# Fitting a helical minibinder to Arp2/3 subunit 5

How do you hold on to a surface made mostly of helices, where greasy side chains lie among charged and polar ones? A binder has to cover the hydrophobic patches without stranding polar groups that were well served by water. That is the problem posed by this site on actin-related protein 2/3 complex subunit 5.

The target sequence: YNSVCLQDRAESIVLKVLISFKANDIEKAVQSLDKNGVDLLMKYIYKGFENPSDNSSAVLLQWHEKALAAGGVGSIVRVLTARKTV

The starting binder, three helices in 93 residues: QSEEEREEIIERILEDLEGSGLLERQLEIHEILLSMGEEGDRIKARKKEEGDDDDEELEKLQKRYDKSFKEFKSVTNEISDFVEEKLEELLSQ

Structure prediction before any mutation:
Amino acid sequence: YNSVCLQDRAESIVLKVLISFKANDIEKAVQSLDKNGVDLLMKYIYKGFENPSDNSSAVLLQWHEKALAAGGVGSIVRVLTARKTV
Amino acid sequence: QSEEEREEIIERILEDLEGSGLLERQLEIHEILLSMGEEGDRIKARKKEEGDDDDEELEKLQKRYDKSFKEFKSVTNEISDFVEEKLEELLSQ
């Protein structure tokens, strides 16, 4: 019982959390993630790029910079090849 | 699909994507956007220190930023389309 509605709600919550970070804290947060965590973060970053709020793009770009440093450009391809629904 | 097969497919797509120049273009715009964010922070700090409430400089910067972000999103969509197309091609072999 994991509906698409629950996944959309979780994505919205995660994006709100990411946008709340101060720039100084983003690198430390990314460095705390393992490889799978960096890919999951990249998934949410790219979801955020699809429908950015007026204030979210700058913070998401900072997350994207650090996630790329940690996971490499391969993380982008892994995210974009993943299926959106189960 | 085995983990090895998935990794091989991803590696092939990444090579083609790097050869396309789309990633280079995306990262180029990315750096420009980050630089504009830093410029904006400096302008806000200077205006606060000097008591200057003229927003023309920040408004012009915001317009440049919005234009560049629109291009970033367009390139990001091109990357997504490229990856999906190559994935479909490789899975149909």

All the structures and outcomes here are computed, and none is measured in a lab. Each mutant is built on and compared with the template, the best design so far. Mutations always refer to the binder.

## Along the binder's second and third helices

Q: What does L27M+V83H do?

A: It scores far below the template. Binder V83 normally rests against target L80, and binder L27 just brushes target L68. The mutant has no reliable predicted placement, so its contacts are unknown, though polar histidine may be a poor neighbour for leucine.

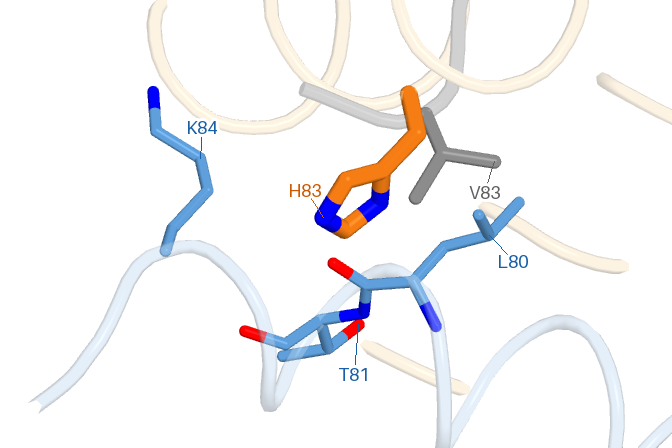
V83H beside target L80, T81 and K84, with the old side chain gray, the new one orange and the target's residues blue. Only one of the repeated predictions is pictured each time, with dashes for its possible hydrogen bonds; some don't hold up in repeat predictions, and the text doesn't count them.

Q: How does Y65F+F72K+I79V fare?

A: It comes out far behind in the prediction, without a dependable bound structure. Y65F removes the hydroxyl from a tyrosine that hydrogen-bonds to target S57 and the A58 backbone. F72K puts a charge where a ring covered target F49 and L61. Either could cost more than trimming binder I79, which only grazes the target.

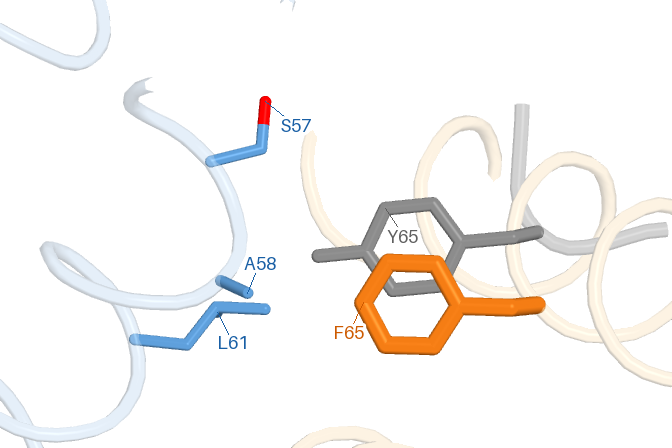
Y65F with target S57, A58 and L61.

Q: What about I10V+H30N?

A: The pair scores below the template. Binder V10 still meets target V77 and R78. Binder N30 keeps histidine's hydrogen bonds to target H64 and the L61 backbone, but no longer lies against H64 and E65. The ring may matter for the surface it covers.

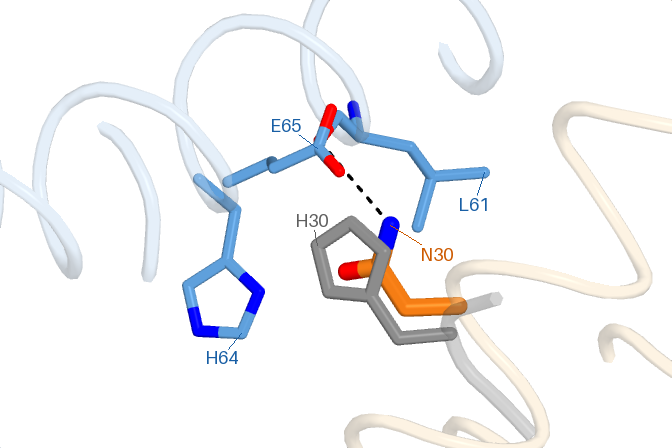
H30N with target L61, H64 and E65.

Q: Where does L17F+V83A land?

A: Behind the template in the prediction. Binder F17 makes fuller contact with target V77, but binder A83 falls short of target L80, and binder L87 loses target T81. New contacts form nearby, apparently without making up for the losses.

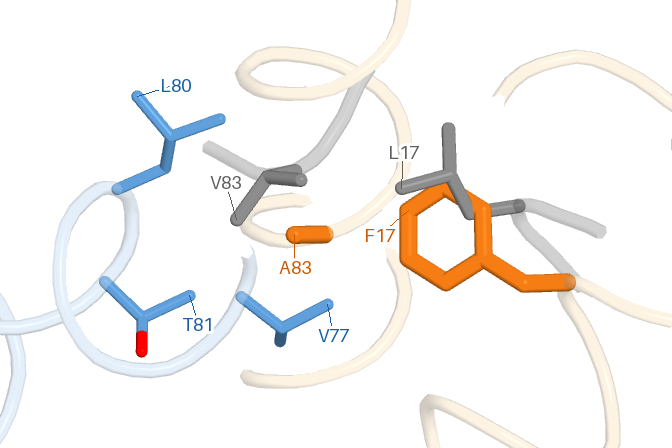
V83A and L17F with target V77, L80 and T81.

Q: What happens with L27F+Y65L+V83G?

A: The mutant scores far below the template and cannot be placed with confidence. It adds bulk near target L68, removes binder Y65's hydrogen-bonding group and deletes the side chain facing target L80. Glycine also tends to loosen helices, so there are several plausible causes.

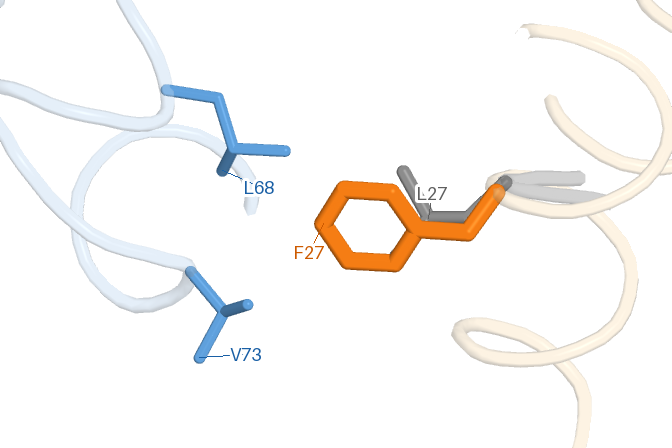
L27F with target L68 and V73.

## Both ends of the site

Q: How does I10L+I79Q compare?

A: It falls far behind in the prediction. Binder Q79 gains a hydrogen bond to target Y46 and leans on target L80. However, binder L10 trades target V77 and R78 for T81, and distant binder L34 loses target L61, Q62 and E65. This suggests the binder is seated differently.

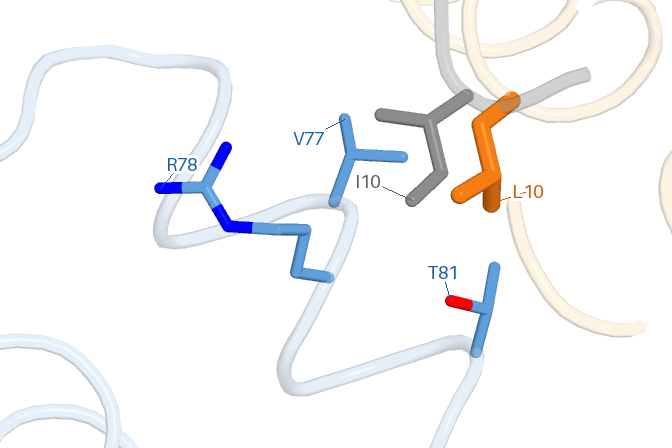
I10L with target V77, R78 and T81.

Q: And I10V+F69Y+L87M?

A: This mutant scores above the template and replaces it. Binder V10 and M87 keep their predecessors' contacts. Binder Y69 stays against target P52 and S57, exchanging close contact with target F49 and L61 for a hydrogen bond to the F49 backbone. A hydroxyl plausibly suits the edge of a hydrophobic patch, though the three mutations share the credit.

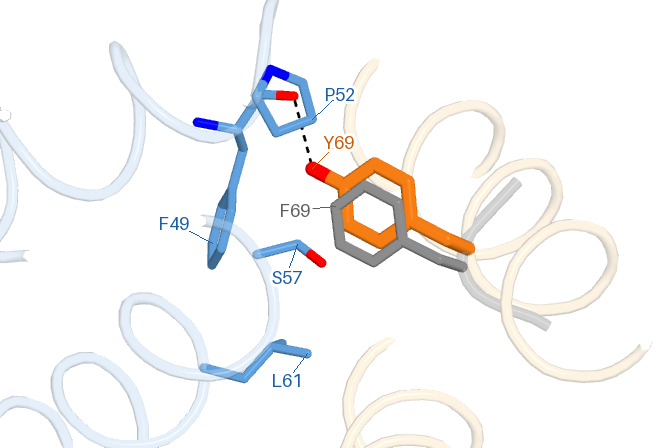
F69Y with target F49, P52, S57 and L61.

## The hydrophobic middle

Q: What comes of L14K+L34K+I79V?

A: It comes out behind in the prediction. Binder K14 keeps target V73 but loses V77, and binder K34 makes no lasting contact where leucine met target L61 and E65. Even with that glutamate nearby, no salt bridge appears. Binder position 79 stays marginal.

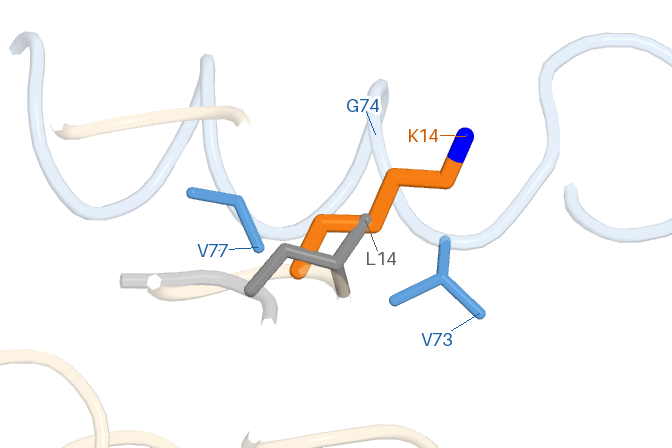
L14K with target V73, G74 and V77.

Q: Where does L23V+L33F+F72L rank?

A: Far below the template, with no trustworthy model of the complex. The original residues touch target V73, L61 and the F49/L61 pair, respectively. All three replacements are hydrophobic, which suggests that size and shape matter too.

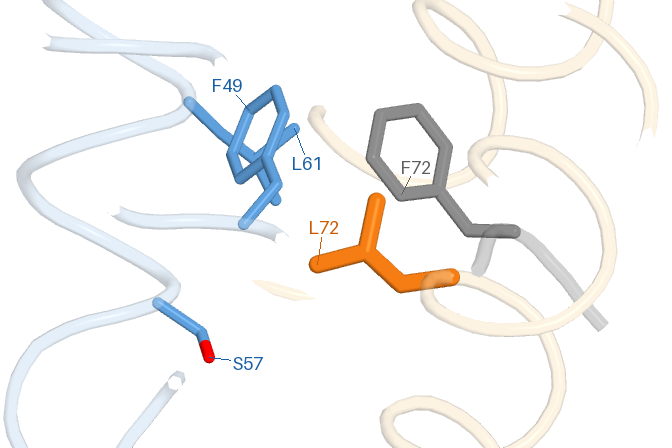
F72L with target F49, S57 and L61.

Q: What is the effect of L27R+Y65H+F72W?

A: The design scores far below the template, and its placement is unresolved. Arginine brings charge near target L68, histidine may not reach tyrosine's partners at target S57 and A58, and tryptophan may crowd target F49 and L61. These remain guesses from chemistry.

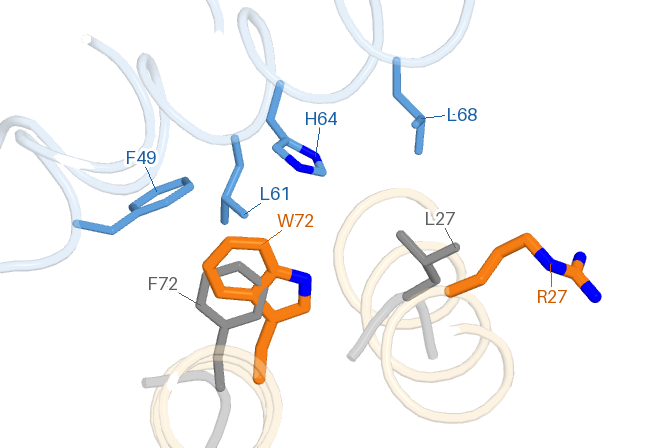
F72W and L27R with target F49, L61, H64 and L68.

Q: How about L33N+F72I+M87L?

A: It comes out far behind, and the prediction settles on no convincing arrangement. M87L restores the starting leucine, which could also reach target T81. The likelier trouble is at target L61, where one binder neighbour turns polar and another loses its ring.

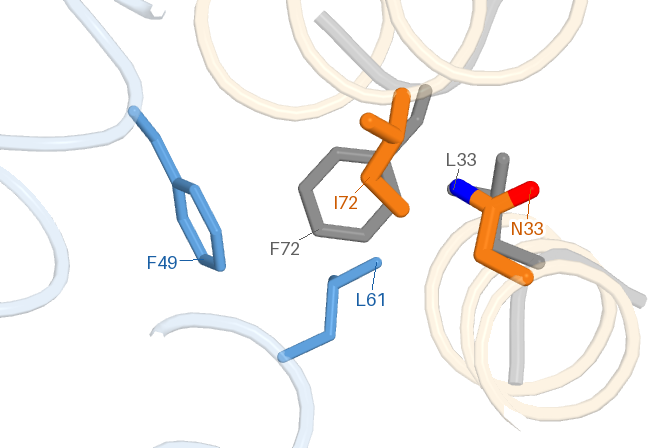
F72I and L33N with target F49 and L61.

## Around the rim

Q: What does G40R+S80K change?

A: The mutant comes out ahead in the prediction and becomes the template. Binder R40 hydrogen-bonds to target N55, where glycine had no stable contact. Binder K80 forms a salt bridge with target E50 and lies along target L80, which serine only skimmed. Lysine seems well suited here, with a greasy stem for the leucine and a charged tip for the glutamate, but neither mutation is tested alone.

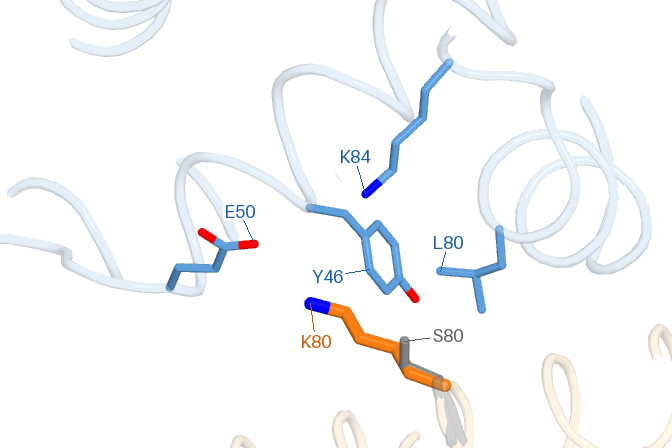
S80K with target Y46, E50, L80 and K84.

Q: How does G37I+T76N+E84R do?

A: It scores far below the template. Binder I37 gains contact with target A58, while binder R84, like the glutamate before it, finds no regular partner. Binder N76 only grazes target Y46, where threonine sat snugly, perhaps because it lacks threonine's methyl group.

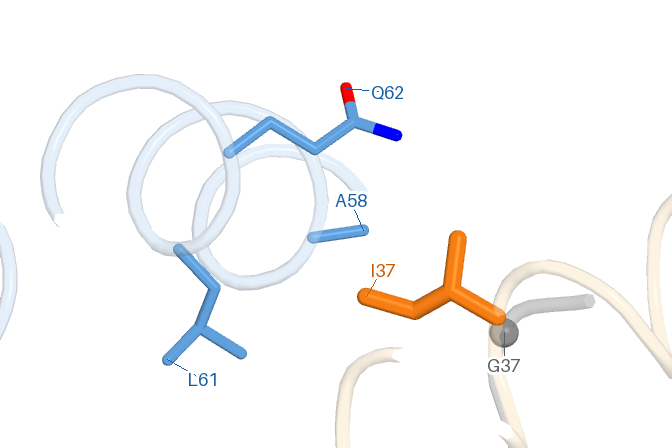
G37I with target A58, L61 and Q62.

Q: And G37I+D66K+E84R?

A: This combination scores above the template and is carried forward. Binder I37 reaches target A58 and L61, adding hydrophobic cover that glycine could not. Binder K66 and R84 make no persistent target contacts. Since the previous mutant also has G37I+E84R, T76N is the likely liability there, although D66K could be helping here in a way the contacts do not show.

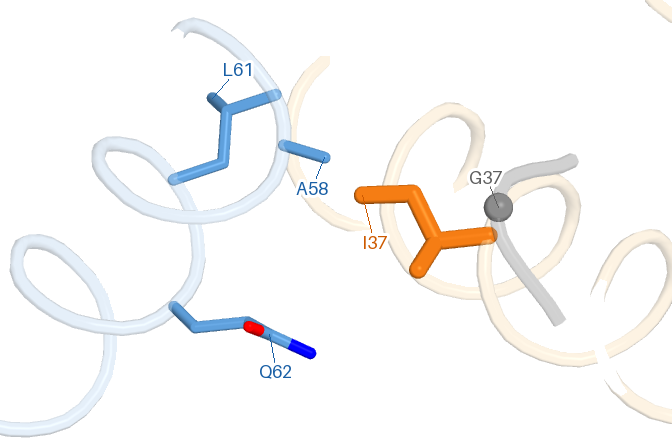
G37I in this mutant, with target A58, L61 and Q62.

## Polar and greasy contacts across the face

Q: What follows from E18F+Q26I+H30L?

A: It lands far behind in the prediction, with no credible docked structure. Binder Q26 hydrogen-bonds to target Y46, and binder H30 to target H64 and the L61 backbone. Their hydrophobic replacements cannot, which may leave those partners unsatisfied. Binder E18 has only a glancing contact with target V73 to lose.

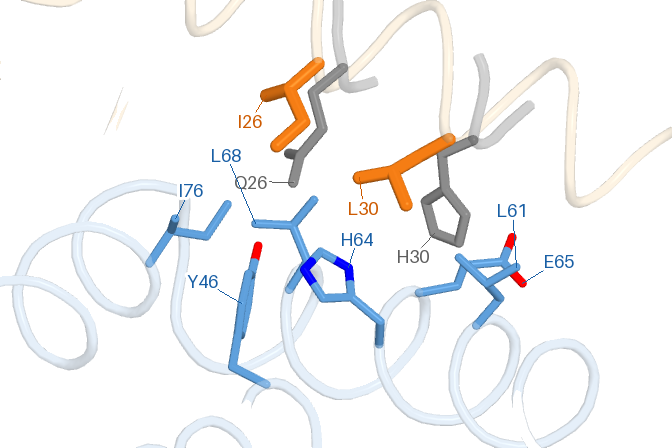
H30L and Q26I with target Y46, L61, H64, E65, L68 and I76.

Q: How does L27E+L34Y+M87F turn out?

A: It scores far below the template. Binder E27 drops leucine's light contacts with target H64, L68 and V73. Binder Y34 keeps target Q62 but loses L61 and E65, while binder F87 still meets target T81. Binder Y65 also loses its bond to the target A58 backbone, so the disturbance seems to spread.

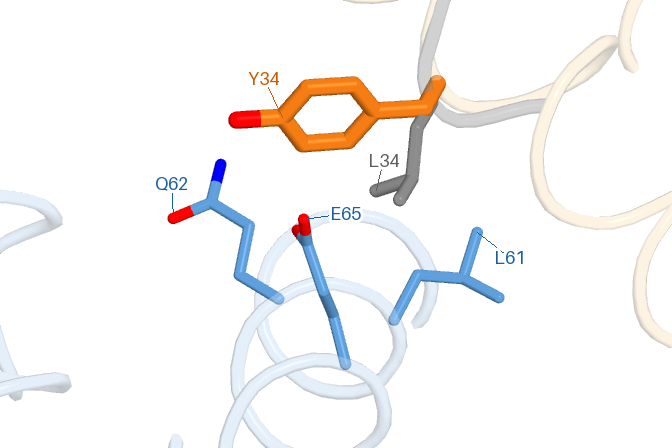
L34Y with target L61, Q62 and E65.

Q: What about L14N+M87S?

A: The pair comes out far behind in the prediction. Binder N14 touches target V73 but not V77, and binder S87 lets go of target T81. Both changes put polar groups in place of hydrophobic cover, probably weakening this end of the modelled interface.

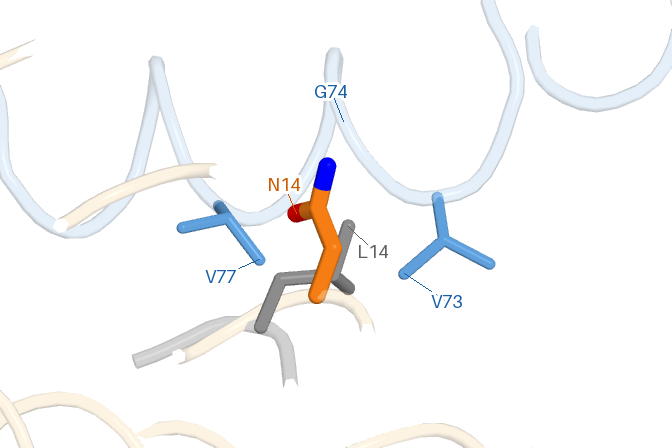
L14N with target V73, G74 and V77.

Q: Where does E18S+F72L+V83S end up?

A: Far below the template. Binder L72 loses target F49 and scarcely reaches L61, binder S83 leaves target L80, and binder S18 has no lasting contact. Binder H30 and Y69 now lean on target F49, but H30 loses both hydrogen bonds. The neighbours may be shifting into the space the ring vacated.

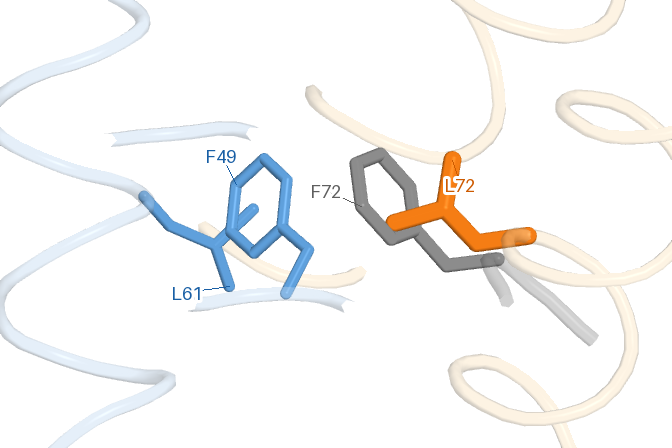
F72L with target F49 and L61.

Q: What does L33M+K73Q do?

A: It comes out far behind in the prediction. Binder M33 still meets target L61. Binder Q73 hydrogen-bonds to the target F49 backbone, whereas lysine bonded to the E50 backbone and lay against that residue. Losing a positive charge near the glutamate may matter, but the contacts do not fully explain so large a drop.

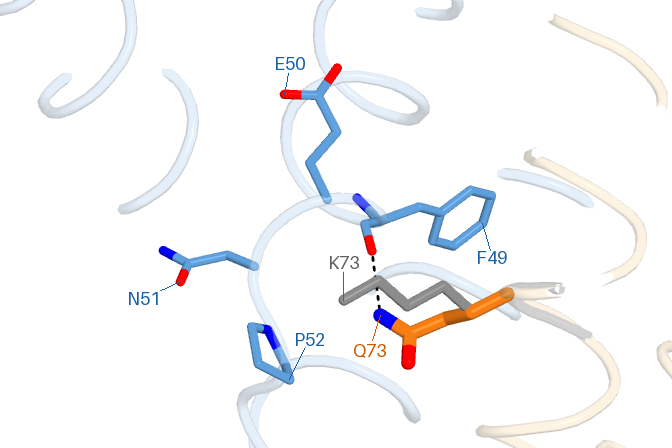
K73Q with target F49, E50, N51 and P52.

## What this target wants

The best design carries I10V+G37I+G40R+D66K+F69Y+S80K+E84R+L87M. It scores far above the start, and its interface is predicted with confidence.

Its sequence: QSEEEREEIVERILEDLEGSGLLERQLEIHEILLSMIEERDRIKARKKEEGDDDDEELEKLQKRYKKSYKEFKSVTNEIKDFVREKMEELLSQ

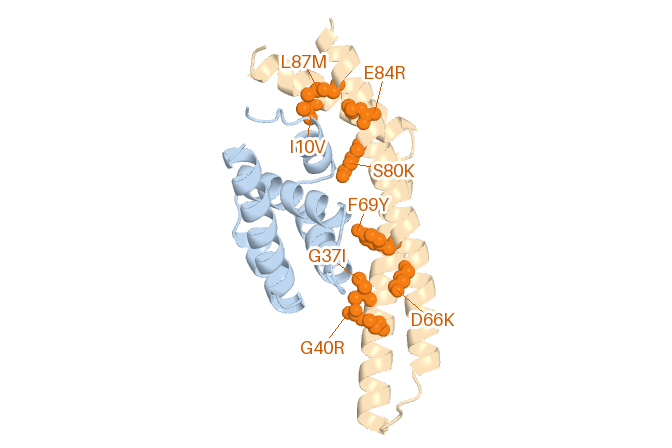
The whole final complex, with the target pale blue, the binder pale orange and side chains that differ from the start as orange spheres.

The predictions favor well-fitted hydrophobic cover over two patches. Binder L33, L34, I37 and F72 surround target L61, with F72 also covering target F49. Binder V10, I13, L14 and L23 cover target V73 and V77, while binder V83 and M87 meet target L80 and T81.

They also favor polar groups with specific partners: binder Q26 for target Y46, H30 for target H64 and the L61 backbone, Y65 for target S57 and the A58 backbone, and Y69 for the target F49 backbone. Binder T76 sits against target Y46, and lysines at binder 73 and 80 engage target E50. Binder R40's bond to target N55 is absent from the final model, so it is less certain.

The predictions argue against replacing binder F72 or Y65, shrinking V83, putting polar residues at binder 14, 27 or 33, and removing the hydrogen-bonding groups at binder 26 and 30. Because the mutations come in groups, these are patterns rather than isolated effects. The designs that come out ahead largely preserve the existing contacts and add new ones at the edges.